# Nanobody variants against UPF0102 protein BGO76_02070

The target is UPF0102 protein BGO76_02070 from unclassified Caedibacter, possibly a single domain of it.

Target sequence: MQAERKGRWAERISRILLRLKGYQILATRYKTPVGEIDIIAKRRKILAIIEVKARSTQSLALESLGFSQQQRIQRAATWFLSKNPKLASLQVRFDIILVLPLRWNHLQNMWFIQNGD

Starting nanobody (numbered sequentially, not by an antibody scheme): QVQLVESGGGSVQAGGSLRLSCAASGNISNIDMYGWFRQAPGKEREGVAALITSDGSTYYADSVKGRFTVSLDNAKNTVYLQMNSLKPEDTALYYCAAYPNYLRVKKPTTPIKIYWGQGTQVTVSA

This is the structural model for those sequences.
């Protein structure tokens, strides 16, 4: 159960860090028929679609995000916006929060996923 | 631009069937997914069904699974929602949506554009 405990811990830490950065958390573990998103948050004009990764190193965390997962996250984000039309004017940003043993990194704008085509 | 026009709504008794249509026109080559949403008075808009254009995969909300079927006629660029075993709880304004493929976008900071139809009313009487 180490992976499950890491996942719960990482998501809790990520929500705290986002609130400290001034984000409003709109949803957590947002599930749709077409995919799911770990955290949806808003700050100013930005709607952040966030995947949380808890790994021992940054390279392992980044390697764990595959193309099919990116597609499902994108579809879930558009599903969310379909249900929340007041947010449609915001700029959507796809982020990763890396939770490492002794630190964390919030990697913004990670969706250069054109390479995942 | 993409234009979506829904049709096929109406009134029906519980247990009946209706088929909704959503005709898509314009620049539709970059559409990743079509979806059906519905909104009853005083309730939040909810997703009903989705169809992925690249492989034809379909997805459904739990409340309609086994009763509703989404399909796409590529020759007519028309998305259908076949609704069987209708219940009063299915009464709502039904909307078609089209979703561009954002993985092809080189400037990801632009707002996401979702194309919507005008909606078609479905009323199911007990």

All structures and effects on binding described here are computed predictions, not measurements.

## 1. A50L/I52Q/Y99Q/T110I

The predicted outcome of A50L/I52Q/Y99Q/T110I for engagement of the target is a large loss. In the starting binder, CDR2 residues A50 and I52 rest against W79 and R75 of a target helix. In CDR3, Y99 lies against target T78 and hydrogen-bonds to S82, while T110 only grazes target V92. The variant cannot be placed reliably on the target, and no single replacement can be blamed.

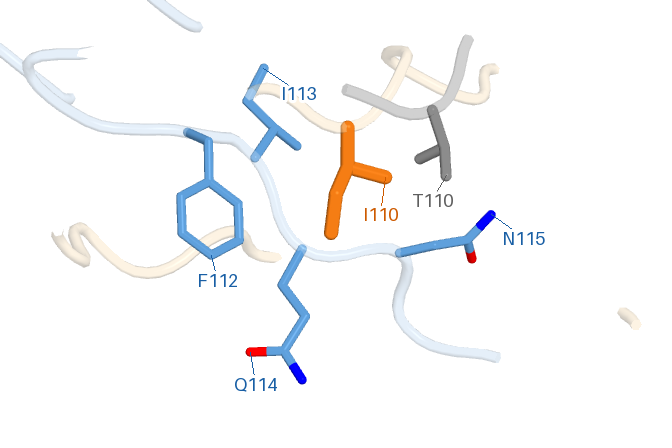
T110I near target F112, I113, Q114 and N115, with the old side chain gray, the new one orange and target residues blue. Only one of the repeated predictions is pictured each time, with dashes for its possible hydrogen bonds; the text follows the consensus of the predictions, so the two can differ.

## 2. I114N

When I114N is applied, binding is expected to weaken sharply. Binder I114, late in CDR3, makes a hydrophobic contact with L81 of the target helix. Asparagine is similar in size but polar, and the variant has no dependable bound structure. An amide is probably a poor partner for the leucine, which offers it no hydrogen bond from its side chain.

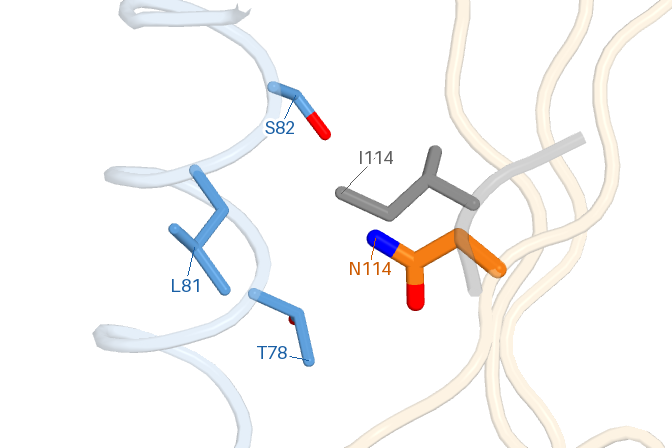
I114N with target T78, L81 and S82.

## 3. A50F/I52Q/T110W/I114Y

Against the best design so far, still the starting sequence, A50F/I52Q/T110W/I114Y likely loses heavily on predicted binding. Large aromatics replace the binder residues facing target W79, V92 and L81, and glutamine replaces the isoleucine beside target R75. No credible binding mode emerges. Crowding is plausible, but the effects of the replacements cannot be separated.

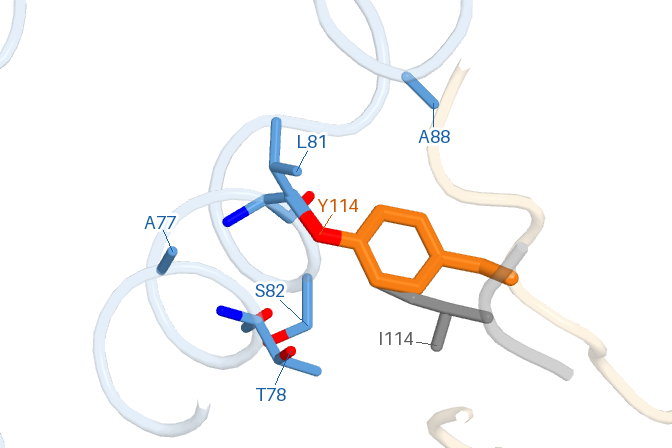
I114Y with target A77, T78, L81, S82 and A88.

## 4. Y59F/P100N/P108G/I114T

For Y59F/P100N/P108G/I114T, the computed outcome is a large loss. Binder Y59 in CDR2 covers the target loop at P33 and V34, while CDR3 prolines P100 and P108 touch the target only lightly. The variant's placement is too uncertain to assign new contacts. Removing the prolines may loosen CDR3, and threonine offers target L81 less hydrophobic surface than isoleucine, but neither effect is isolated.

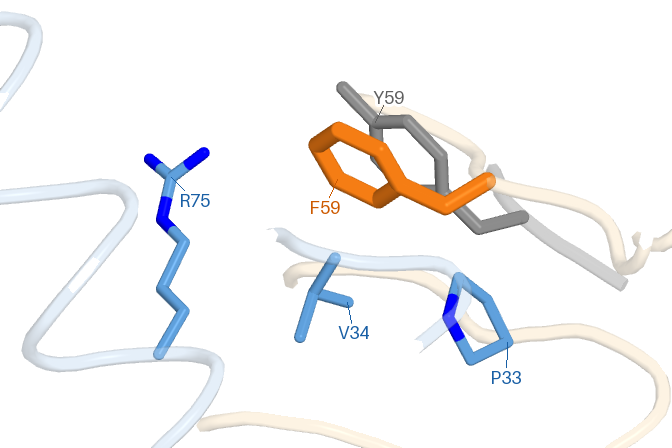
Y59F with target P33, V34 and R75.

## 5. D32W

With D32W applied, modelled binding weakens greatly. Binder D32 in CDR1 forms a salt bridge with target R75. Tryptophan removes the negative charge and adds a bulky ring, leaving no trustworthy model of the complex. The result suggests that this part of the helix favors a small acidic partner.

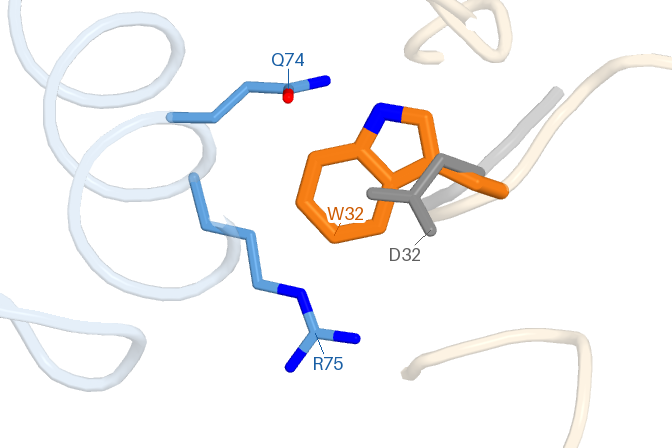
D32W with target Q74 and R75.

## 6. R104G

Against the best design so far, R104G likely ties on predicted binding. Binder R104 in CDR3 only brushes target Q114, and glycine makes similarly marginal contact with F112 and Q114. Binder Y102 loses its contact with target Q74 at no evident cost. The arginine appears to contribute little in this arrangement of the loop, and the replacement is not kept.

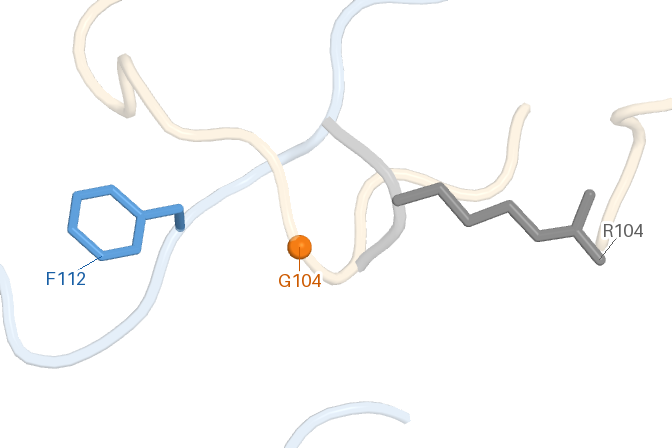
R104G near target F112, with the old binder superimposed on the new pose.

## 7. T109L

The predicted outcome of T109L is an improvement. Binder T109 in CDR3 has no consistent contact, whereas leucine lies against Q91 and R93 on a target strand, where their side-chain methylenes offer nonpolar surface. Neighboring binder T110 gains a main-chain hydrogen bond with target V92, although binder L103 loses its backbone bond to target Q74. Closer pairing of CDR3 with the strand may explain the gain. T109L is carried forward.

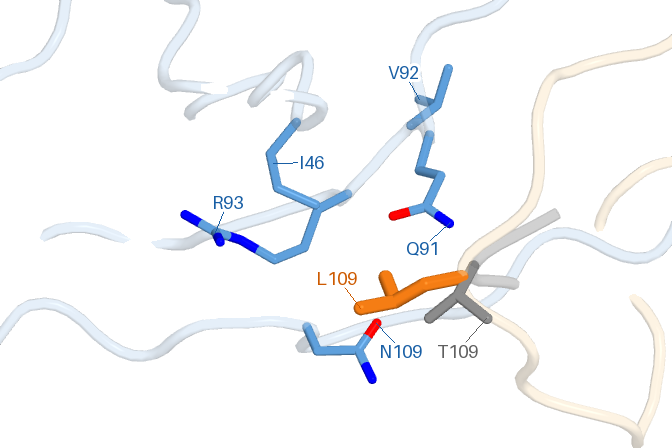
T109L with target I46, Q91, V92, R93 and N109.

## 8. A50W

When A50W is added to the T109L design, predicted binding falls steeply. Binder A50 sits against target W79, and with tryptophan in its place the nanobody has no well-defined position on the target. The large ring may not fit the way this design sits on the helix, but there are no reliable new contacts to confirm that.

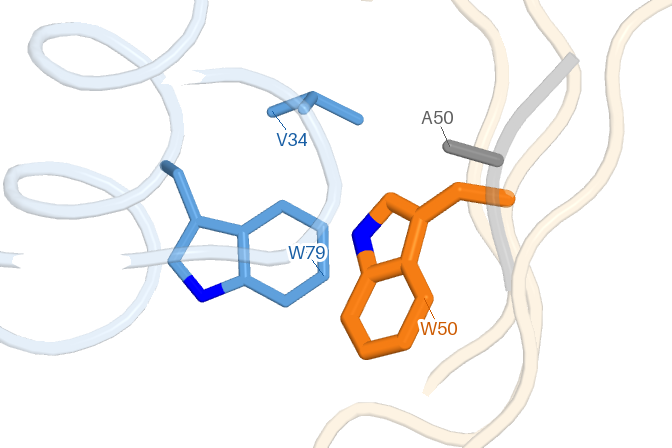
A50W with target V34 and W79.

## 9. K106R/L109T/T110F/P111K

Against the best design so far, K106R/L109T/T110F/P111K likely wins on predicted binding. All of these replacements lie in CDR3. Binder K106 contacts target Q114, whereas R106 forms a salt bridge with D117. The restored T109 touches target I46 and R93 and hydrogen-bonds to Q91. Binder F110 keeps the main-chain bond to target V92, adds a backbone bond to Q91 and sets its ring against F94. Binder K111 only skims target S89 to Q91, giving up the proline's closer fit and its backbone bond to target N115.

Elsewhere, binder L103 gains contact with target Q70 and W111, and binder Y102 trades contact with target T78 for a backbone bond to Q74. Firmer attachment along the strand is a plausible cause, though no replacement can be credited alone. The whole set is carried forward.

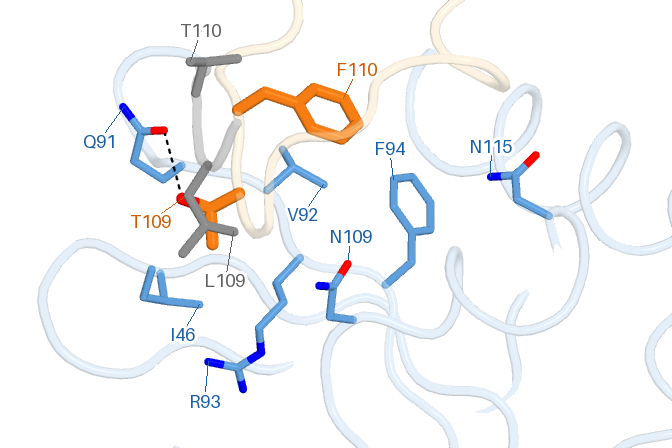
L109T and T110F with target I46, Q91, V92, R93, F94, N109 and N115.

## 10. A50W

On this background, the computed outcome of A50W is an improvement. Binder A50 now only grazes target V34 and W79, and tryptophan makes full contact with W79. Binder D32 gains a hydrogen bond to target Q74 and closer contact with R75, while binder M33 leaves R75. Framework residue F37 of the binder shifts from target W79 and S82 to K83.

The same replacement is strongly disfavored in variant 8. The revised CDR3 may seat the nanobody so that there is room for the ring. A50W is carried forward.

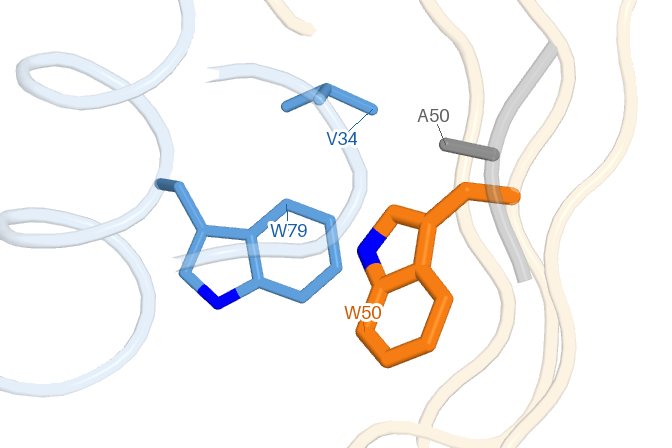
A50W with target V34 and W79.

## 11. K107Q

When K107Q is applied, predicted binding should stay about the same. Binder K107 in CDR3 has no persistent partner, and glutamine just reaches target F112. A positive charge seems unnecessary at this peripheral position. The best design so far retains lysine.

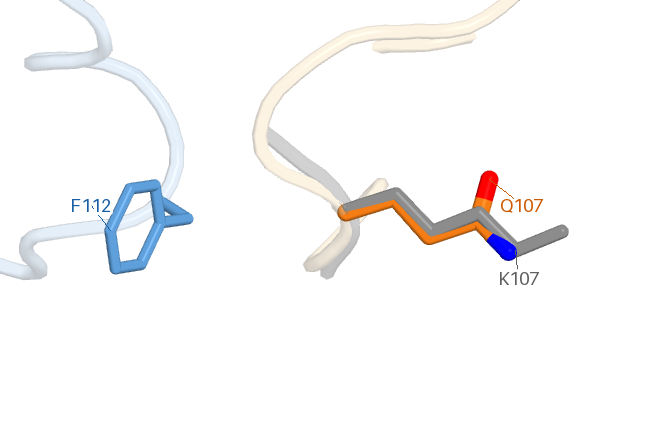
K107Q with target F112.

## 12. R106Y

Against the best design so far, R106Y likely loses on predicted binding. In the current model, binder R106 lies against target F112, whereas tyrosine contacts N115 and G116 instead. Arginine can pair with an aromatic ring or with an acid such as nearby target D117, so its charge and flexibility may suit this loop better than a rigid, neutral ring.

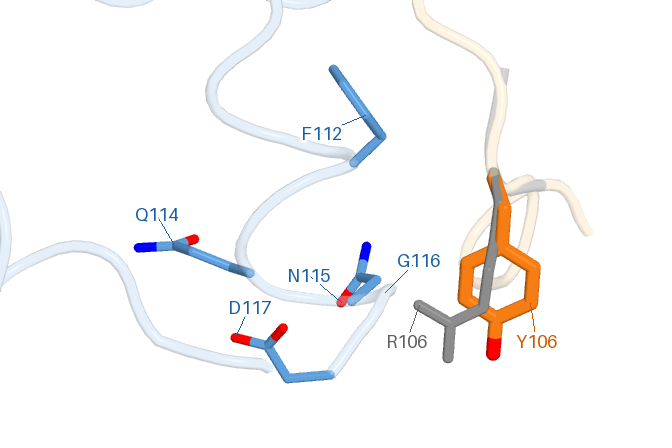
R106Y with target F112, Q114, N115, G116 and D117.

## 13. W50A/R104G/K107R/K111R

The modelled outcome of W50A/R104G/K107R/K111R is a loss. Binder R104 now forms a salt bridge with target D117, which glycine cannot replace. Binder A50 still touches target W79, and R107, like the lysine, finds no stable partner. Binder K111 rests on target S89 and Q91, whereas R111 keeps only S89 and hydrogen-bonds to its backbone.

Binder D32 loses its bond to target Q74 and its closer contact with R75. Binder F37 returns from target K83 to W79 and S82, and binder I114 regains target L81. The shifts at D32 and F37 reverse those of variant 10. Removal of either the tryptophan or the salt bridge could contribute to the loss.

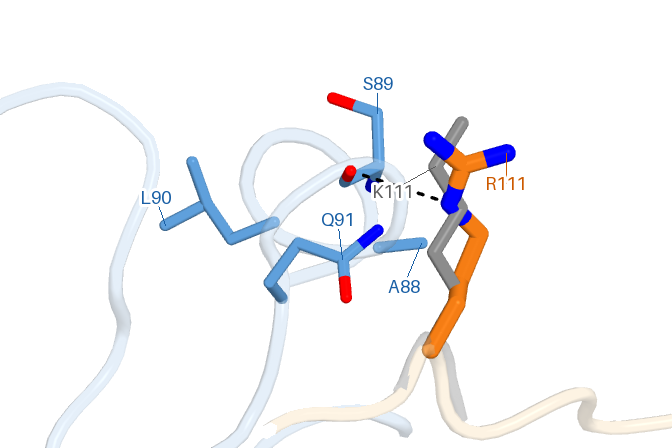
K111R with target A88, S89, L90 and Q91.

## 14. T53V

With T53V applied, binding is expected to remain essentially unchanged. Neither threonine nor the similarly shaped valine makes lasting target contact from this CDR2 position. Binder L103 gains a backbone hydrogen bond to target W111, without evident benefit. The replacement is not kept.

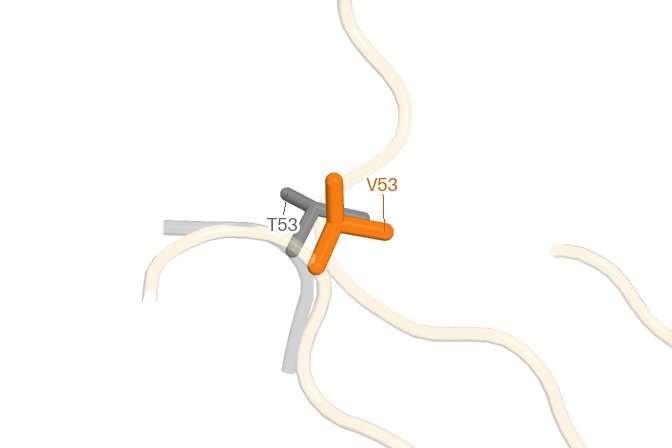
T53V, with no target residue close enough to be drawn.

## 15. R104I

Against the best design so far, R104I likely loses by a wide margin on predicted binding. Isoleucine gives up the salt bridge from binder R104 to target D117 and makes no regular contact of its own. Binder D32 also loses its bond to target Q74.

Glycine is tolerated here in variant 6, before the bridge forms, so the arginine's value seems to depend on the surrounding design. Variant 13 also lacks the bridge but loses less, suggesting that the branched isoleucine may additionally disturb the loop.

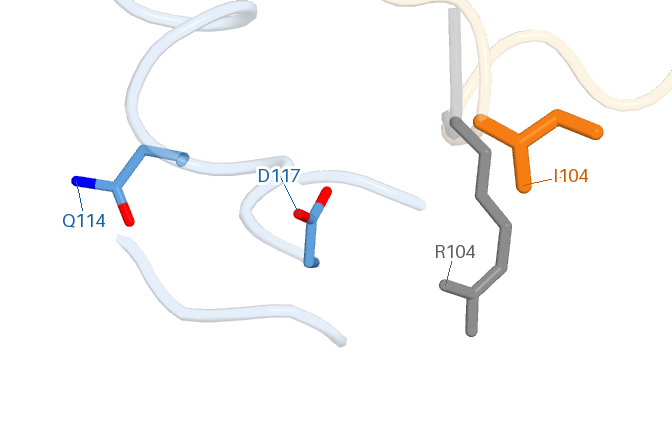
R104I with target Q114 and D117.

## 16. I52Q

The predicted outcome of I52Q on its own is a loss. Binder I52 lies against target R75, and glutamine exchanges this packing for a hydrogen bond to the same residue. Meanwhile, binder D32 loses its bond to target Q74, and binder M33 in CDR1 loses contact with target V34. The new bond apparently does not compensate for the lost nonpolar contact and the disturbance to CDR1.

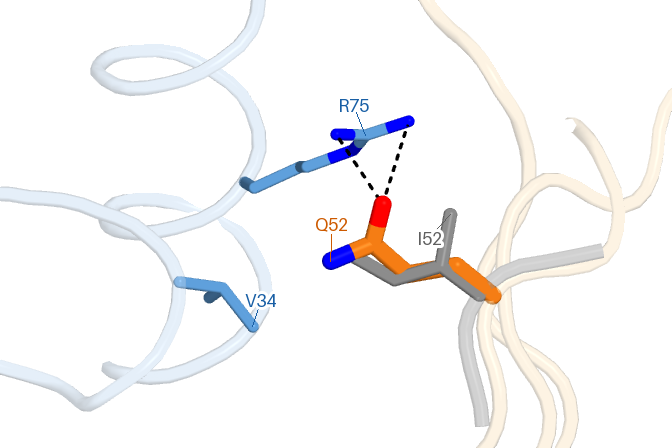
I52Q with target V34 and R75.

## Final design and preferences of the target

The best design overall is variant 10, which differs from the start by A50W/K106R/T110F/P111K. Its predicted binding is far better than that of the starting nanobody, and its modelled interface is moderately confident.

Final sequence: QVQLVESGGGSVQAGGSLRLSCAASGNISNIDMYGWFRQAPGKEREGVAWLITSDGSTYYADSVKGRFTVSLDNAKNTVYLQMNSLKPEDTALYYCAAYPNYLRVRKPTFKIKIYWGQGTQVTVSA

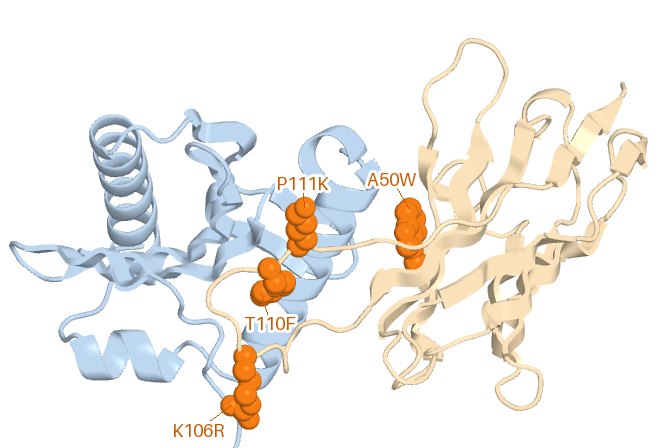
The final complex, with the target pale blue, the binder pale orange and side chains that differ from the start as orange spheres.

Along the target helix, the predictions favor an acidic residue at binder position 32 and an aliphatic one at 52, both meeting target R75. Hydrophobic binder residues L103, I112 and I114 and aromatic Y99 and Y102 cover the target's helical surface between F67 and S82, while binder M33 and Y59 cover target V34. Several of these are never varied alone, so their roles rest on modelled contacts. Tryptophan at binder position 50 is favored against target W79, but only with the revised CDR3.

On the target strand, the favored designs hydrogen-bond the backbone of binder position 110 to V92, and the best adds a phenylalanine there against target F94. Binder position 109 can contact the strand as either leucine or threonine, depending on its neighbors. Near target F112 and D117, the predictions favor arginines at binder positions 104 and 106.

The predictions disfavor tryptophan at binder position 32, polar amides at 52 and 114, isoleucine at 104, tyrosine at 106, and bulk at 50 without the accompanying CDR3 replacements. The conservative replacements tried at binder positions 53 and 107 make little difference.